# Design review of a minibinder against a laminin alpha-3 G-like domain

Target, a laminin G-like domain of mouse laminin subunit alpha-3: VRTASFSRGGQMSFTNLDVPSLDRFQLSFGFQTFQPSGTLLNHQTRTSSLLVTLEDGHIALSTRDSSSPIFKSPGTYMDGLLHHVSVISDTSGLRLLIDDQVLRRNQRLASFSNAQQSLSMGGGYFEGCISNVFVQRMSQSPEVLDMASKSTKRDAFLGGC

Starting design, a 63-residue helical minibinder: GPSPRFLELEAEMRRAAEEGDEDAFRRAAAEQFASKEGQSAEGVIRRLQLILLWEELKAERRR

Predicted starting complex, target first:
């Protein structure tokens, strides 16, 4: 199952993700919404967090160490159409891609530890769909997350998009 | 597997990236993005790899 639908405040959480020690981090997903605000994805370890949100329709990327976003999209993404987001951090820096547009920053994200990783989707005022989520694990090729796998769901439903 | 047109656009993007032809790269990527196949999970992953190749080669040319 590669898609999930979310009611307002709905959330789907995956814990016990294998925690690689990586030179490269990648988080990618698609979403559809008419809502201007809400949480899209939140990836956490013991020492770090990466939060992807909508703020007045703009995609914002935030970390634990900052009170303001480290990236914010120039456009808005609340038209109900499918939009694709990728966050990539490696030795070349940090890139945020939205519908094939690249925002680039020299400073990469902090290195990941062997601590347990978690990933949550949805939350706040978000209402809509999230699909085709993948996170690079270890040095393996990225795999699309099976949303039917072990997860906690609240007002979030497999499929329905 | 991927349609002939999808593969054609991939080849065009790769060629354009290697030659530094930005207009050709952007045009091929935009057409693929607009297609249903290009918005699938597999299509997004494959196109992302080509976009990253473009960015890498562009950075190398600036040195």
């Amino acid at each position: 199952v590669r898609t999930a639908s979310f009611s307002r405040g709905g959330q789907m959480s995956f814990t016990n993700l294998d925690v690689p020690s990586l030179d490269r981090f990648q988080l990618s997903f698609g979403f559809q919404t008419f809502q201007p605000s809400g949480t899209l994805l939140n990836h956490q370890t013991r020492t770090s967090s990466l939060l992807v949100t909508l703020e007045d329709g703009h995609i914002a990327l935030s970390t634990r160490d900052s009170s303001s976003p480290i990236f914010k999209s120039p456009g808005t993404y609340m038209d109900g159409l499918l939009h694709h987001v990728s966050v990539i951090s490696d030795t070349s820096g940090l890139r945020l891609l939205i519908d094939d547009q690249v925002l680039r920053r020299n400073q990469r994200l902090a290195s990941f530890s062997n601590a347990q990783q978690s990933l949550s989707m949805g939350g706040g005022y978000f209402e809509g769909c999230i699909s085709n989520v993948f996170v690079q694990r270890m040095s393996q090729s990225p795999e699309v997350l099976d949303m039917a796998s072990k997860s906690t769901k609240r007002d979030a439903f497999l499929g329905g998009c | 597997g991927p349609s002939p047109r999808f593969l054609e656009l991939e080849a065009e993007m790769r060629r354009a990236a290697e030659e530094g032809d930005e207009d050709a790269f952007r045009r091929a990527a935009a057409e693929q993005f607009a297609s249903k196949e290009g918005q699938s999970a597999e299509g997004v992953i494959r196109r992302l790899q080509l976009i990253l190749l473009w960015e890498e080669l562009k950075a190398e040319r600036r040195r």

The site lay across the target's strands and adjoining loops. The strands presented hydrophobic I88, L97, V102 and F134 among polar Q26, S28, H84, S86 and Q136, along with R95 and R104. The loops supplied the acidic pair D99 and D100, plus R2, L82, N132, P142 and V144.

The starting binder met this surface mainly through helix 3, assisted by F33 on helix 2 and Q39 in the connecting loop. All structures and binding outcomes here were computed rather than measured. Each round was compared with the reference, meaning the best design up to that point.

## Helix 3 and neighbouring position 33

Round 1 made three changes on helix 3: A41H, L48F and E55Y. A41 had rested against target N132, L48 against S86, I88 and L97, and E55 against V102. For this variant, binding was expected to be weaker than the reference's. No reliable pose emerged, so its contacts were unknown. The bulky rings may have crowded the helix against the target, though none could be blamed individually.

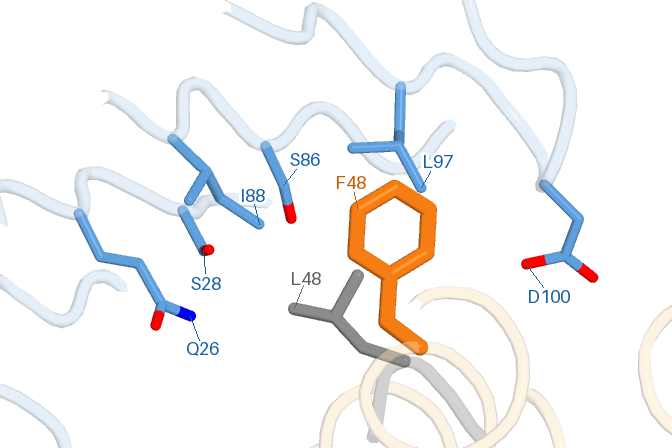
L48F, overlaid on the reference pose near target Q26, S86, I88 and L97, with the old side chain gray, the new one orange and target residues blue. The close-ups each come from a single predicted structure, whose polar contacts are dashed; only those that persist from model to model count as bonds in the text.

Round 2 paired F33K on helix 2 with E42D on helix 3. F33 had leaned on target D99, and E42 had formed a salt bridge with target R2. The binder bearing these changes was predicted to stick worse than the reference, and it could not be placed with confidence. Lysine's charge might have suited D99, but losing the ring or shortening the acid at 42 may have cost more.

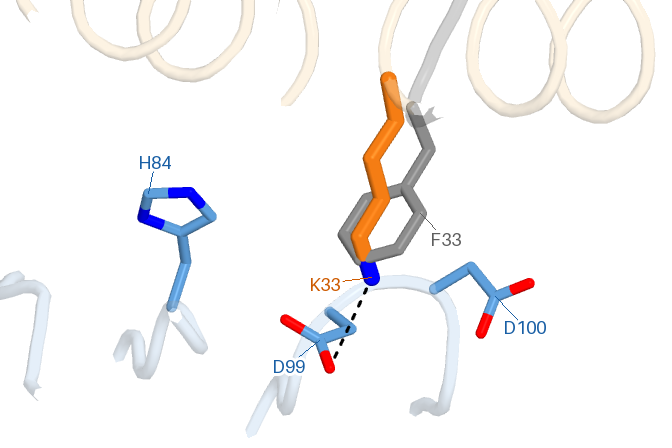
F33K beside target H84, D99 and D100.

Round 3 combined F33Y, A41N and I45L, whose original side chains had touched target D99, N132 and F134, respectively. With these changes, the modelled binder held the target less firmly. Its placement was uncertain, leaving no contacts to explain the result.

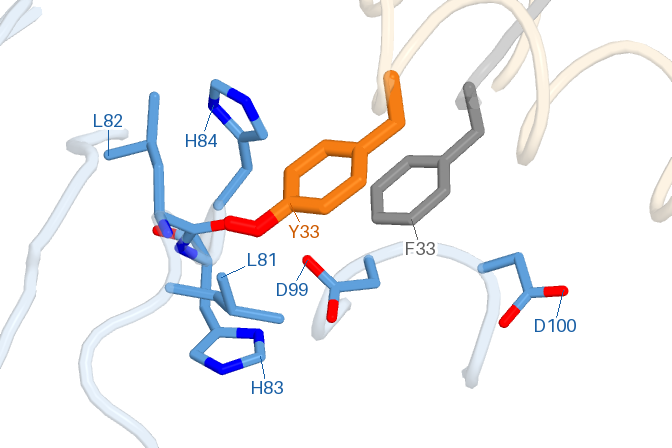
F33Y with target L82, H84, D99 and D100.

Round 4 tested R47N alone, replacing a helix 3 arginine that had lain against target D100 and formed a salt bridge with it. Expected binding was weaker than the reference's, and no dependable pose was found. Asparagine may have been too short to reach the acidic loop. The starting design remained the reference.

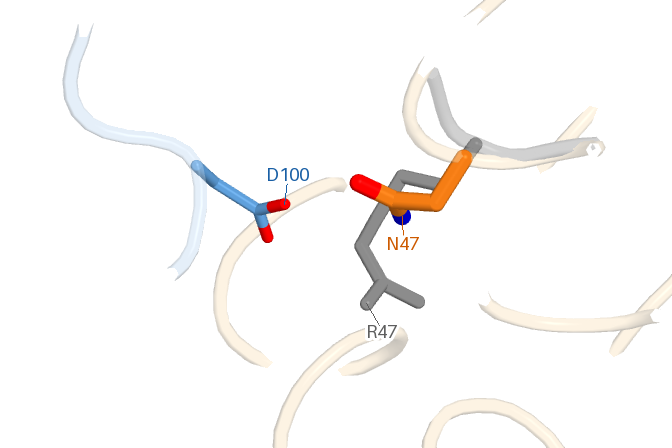
R47N, overlaid on the reference pose beside target D100.

Round 5 made the single change L48S, where helix 3 had met target S86, I88 and L97. The binder bearing serine was predicted to stick far better and became the reference. S48 formed a hydrogen bond with target Q26. Elsewhere, binder F33 gained contact with target H84, binder A41 reached target F134, and the backbone of binder Q39 hydrogen-bonded to target N132. Binder R47 lost its salt bridge to D100, and binder L52 left target I88.

These scattered shifts suggested that a small polar residue let the helix settle differently. Leucine had faced a partly polar patch, where a hydroxyl could make a bond that a hydrocarbon could not.

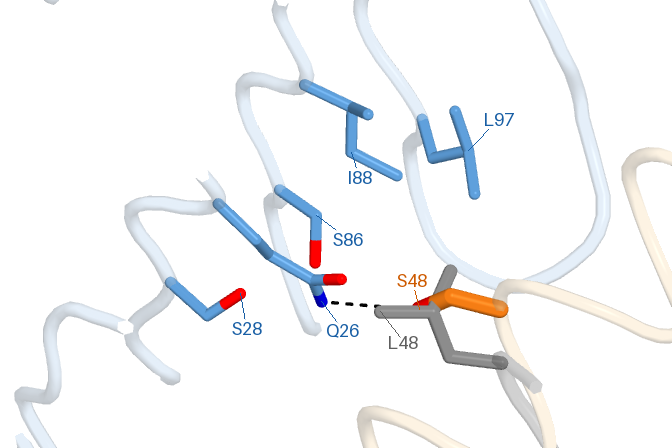
L48S among target Q26, S28, S86, I88 and L97.

## Helix 3 along the target's strands

Round 6 added A41D, V44A and E56K to the S48 design. A41 had touched target F134 and P142, V44 had also met F134, and E56 had only grazed R104. With these changes, the binder was computed to hold the target far less firmly, and it had no trustworthy pose. A carboxylate on a hydrophobic patch and reduced coverage of F134 were both plausible causes.

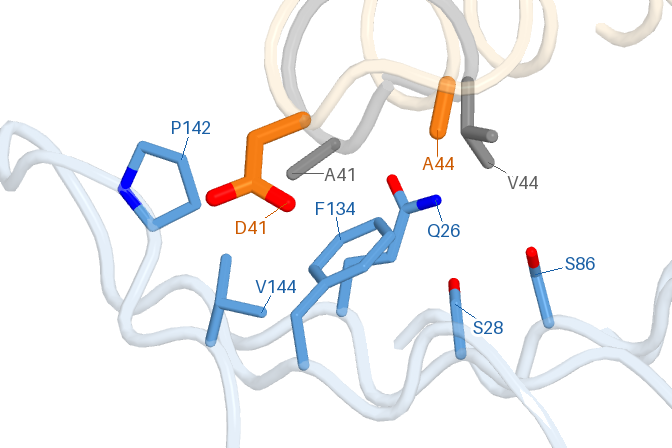
A41D and V44A, overlaid on the reference pose near target F134, P142 and V144.

Round 7 tried Q39E in the loop and I45M on helix 3. The Q39 backbone had bonded to target N132, while I45 had sat against F134, Q136 and P142. For this variant, predicted binding was weaker than the reference's. Both new residues kept those contacts, and binder L52 shifted from target V102 to I88. The contacts offered no clear explanation.

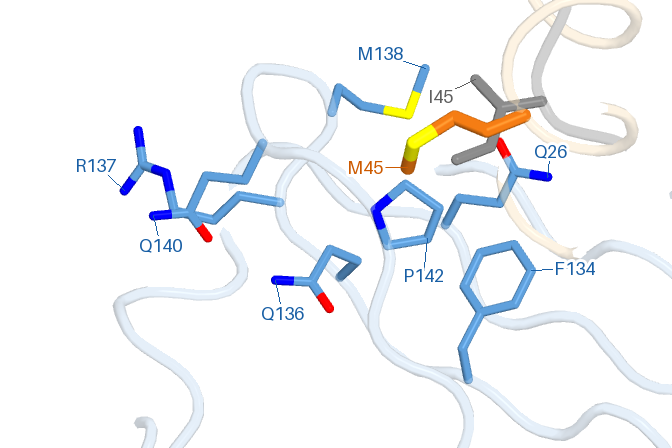
I45M with target F134, Q136 and P142.

Round 8 brought S48K and I51H. S48 had hydrogen-bonded to target Q26, and I51 had lain against L97 and D100. The binder bearing this pair was predicted to stick far worse, with no well-defined pose. A long, charged lysine probably fitted poorly where serine had sat, although a more polar histidine against L97 could also have contributed.

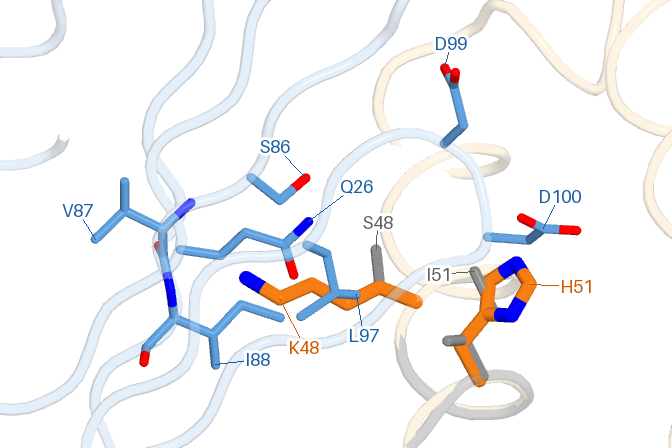
I51H and S48K, overlaid on the reference pose near target Q26, S86, L97 and D100.

Round 9 repeated R47N, now in the S48 design, where the arginine only brushed target H84. With this change, the modelled binder again held the target less firmly, and the reference stood. N47 made no lasting contact. Since the D100 salt bridge was already absent, its loss could not explain this result; the longer side chain may have mattered in itself.

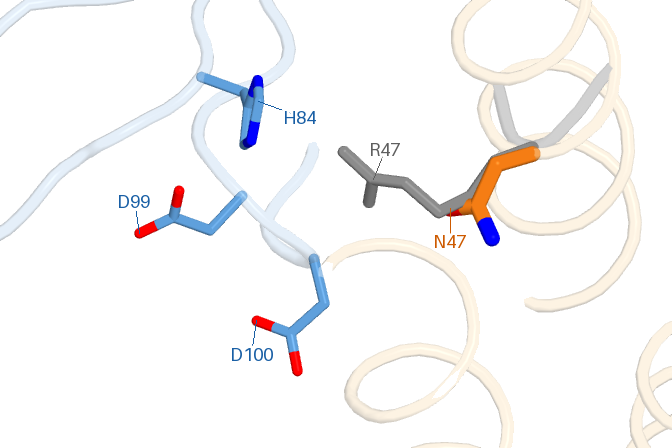
R47N near target H84, D99 and D100.

## The connecting loop and its flanking helices

Round 10 introduced G38M in the loop and Q49R on helix 3. G38 had made no persistent contact, and Q49 had just skimmed target Q26. For this variant, binding was expected to be stronger than the reference's, and both changes were carried forward.

M38 lay against target H84, while R49 only grazed Q136. Binder F33 regained target D99, binder L52 regained I88, and the backbone hydrogen bond to target N132 passed from binder Q39 to S40. Methionine's contact with the histidine ring seemed the likelier source of the gain, but neither change was tested alone.

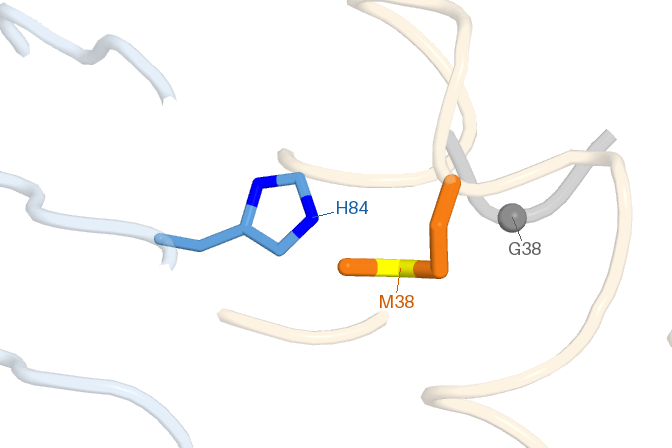
G38M beside target H84.

Round 11 combined F33L, S40T and A41P. F33 had touched target H84 and D99, the S40 backbone had bonded to N132, and A41 had met F134 and P142. The binder bearing all three was predicted to stick better and became the reference.

L33 kept the same partners, and P41 extended its patch to target V144. T40 had no stable contact, but binder Q39 now hydrogen-bonded to N132. Target D100 lost a salt bridge from binder R26 and its contact with binder I51. Proline is often well tolerated at the start of a helix, and here it may have stiffened the junction while covering more hydrophobic surface. Its share of the gain was not isolated.

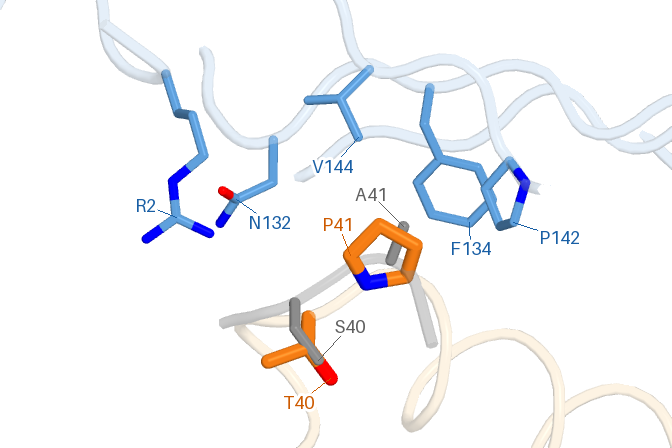
A41P and S40T with target R2, N132, F134, P142 and V144.

## Helices 2 and 3 around the acidic loop and strands

Round 12 made R26L and A29D on helix 2, with I51L on helix 3. Binder R26 and A29 had been in marginal contact with target D100, and I51 had rested on L97. With these changes, the binder was computed to hold the target far less firmly. L26 found no consistent partner, D29 sat close to D100, L51 still met L97, and binder Q39 lost its bond to N132. Repulsion between D29 and D100 was the most direct reading, though the other changes may have added to the cost.

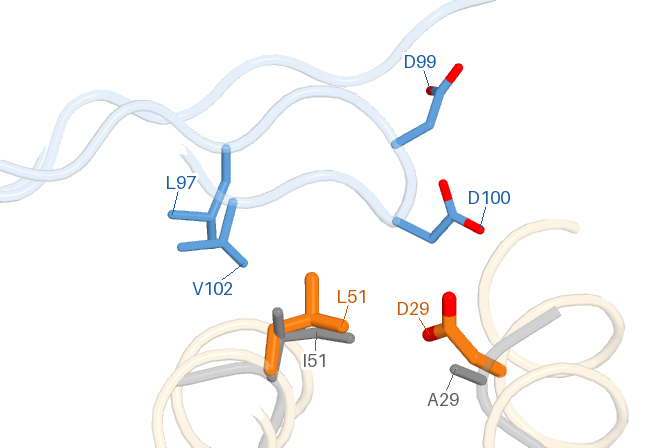
I51L and A29D near target L97, D99, D100 and V102.

Round 13 tried A30V on helix 2, with V44I and R49H on helix 3. A30 had lacked a regular partner, V44 had touched target F134, and R49 had brushed Q136. Expected binding was weaker than the reference's. V30 grazed target D100, I44 stayed on F134, and H49 made no sustained contact. These small differences did not account for the decline.

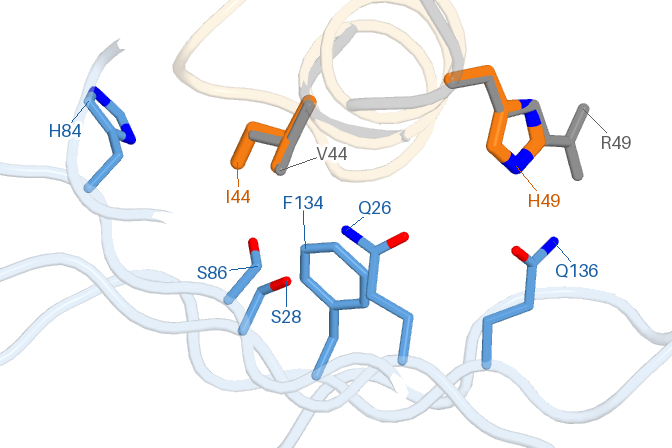
V44I and R49H with target Q26, H84, F134 and Q136.

Round 14 tested R47Y alone. In this reference, R47 had a hydrogen bond to the backbone of target D99 and once again a salt bridge with D100. The binder bearing tyrosine was predicted to stick about as well as the reference, so arginine was retained. Y47 kept the backbone bond and lay against D99, while binder R26 recovered its salt bridge with D100 and binder I51 its contact there. A positive charge at 47 thus appeared dispensable, perhaps because tyrosine still reached the loop and R26 paired with the acid.

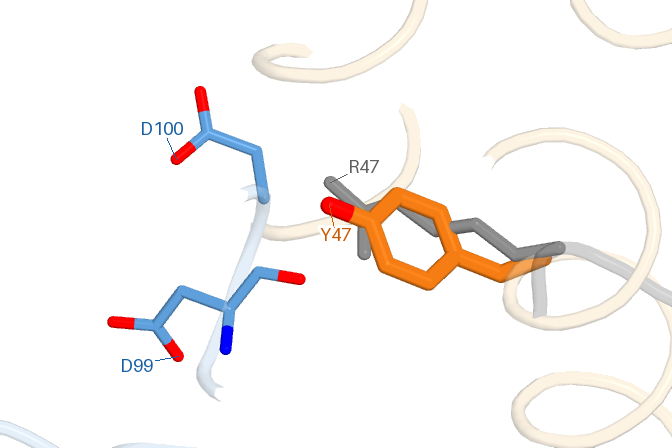
R47Y beside target D99 and D100.

Round 15 combined V44A, R47W and E55F along helix 3. V44 had met target F134, R47 had engaged D99 and D100, and E55 had rested on V102. With these changes, the modelled binder held the target far less firmly.

A44 and F55 kept their partners, and W47 spread over target H84, S86, L97 and D99, preserving the backbone bond. Binder R26 and I51 re-engaged D100, but Q39 lost target N132 and L52 lost I88. Tryptophan's bulk may have disturbed the helix, or alanine may have covered F134 too thinly. Broader contact at one position did not ensure a better predicted interface.

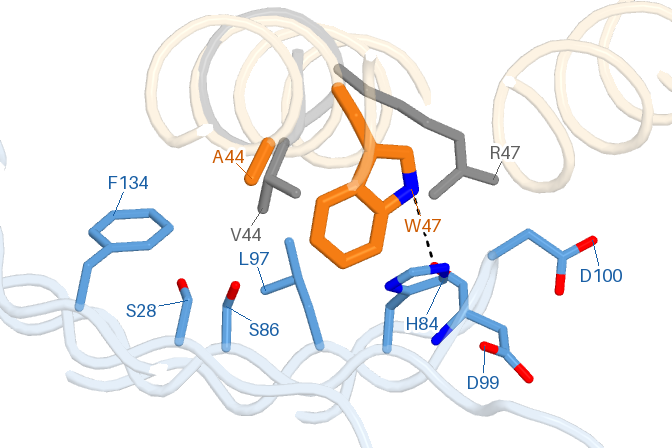
R47W and V44A among target H84, S86, L97, D99 and F134.

Round 16 made M38S in the loop, with I45M and E55M on helix 3. M38 had touched target H84, I45 had met F134, Q136 and P142, and E55 had lain against V102. For this variant, predicted binding was far weaker than the reference's, and no credible pose emerged. Serine may have given up the H84 contact. I45M had also featured in the decline of round 7, but was never tried alone.

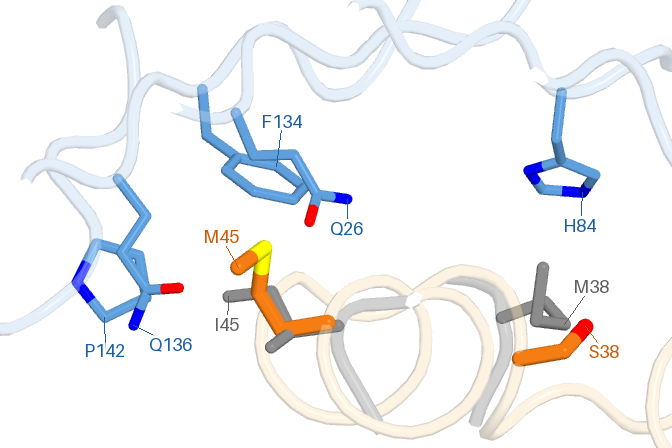
I45M and M38S, overlaid on the reference pose near target H84, F134, Q136 and P142.

## The whole interface

The best design overall came from round 11 and carried F33L, G38M, S40T, A41P, L48S and Q49R. Its interface was modelled with confidence, and it was predicted to bind far better than the starting design.

Its sequence: GPSPRFLELEAEMRRAAEEGDEDAFRRAAAEQLASKEMQTPEGVIRRSRLILLWEELKAERRR

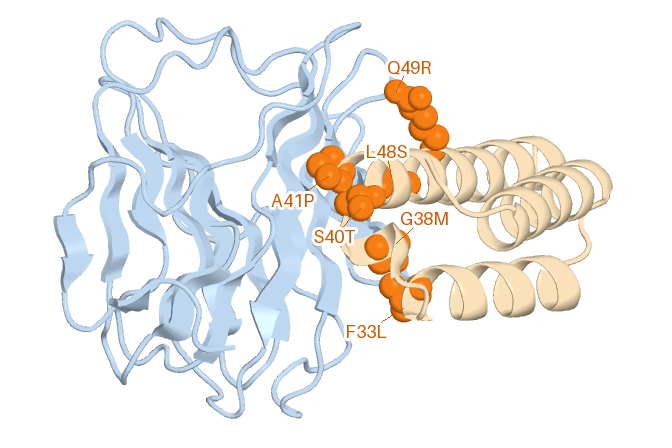
The final complex, with the target pale blue, the binder pale orange and side chains that differ from the start shown as orange spheres.

The predictions most clearly favored a small polar residue at binder position 48, with serine hydrogen-bonding to target Q26. Around it they favored nonpolar contacts: P41, V44 and I45 over the target's F134 patch, L33 and M38 against H84, I51 on L97, and L52 on I88 and R95. Support for these was less direct, since they were changed only in combinations or, for L52, not at all. Binder E55 rested on target V102, and Q39 tied the loop to target R2 and N132 through hydrogen bonds. At 47, the predictions favored a side chain long enough to bond with the target's D99 backbone, with arginine and tyrosine about equal.

They disfavored asparagine at 47 and, more tentatively, bulky residues at 48, alanine at 44, methionine at 45, and an acid either at 41 on the hydrophobic patch or at 29 beside target D100.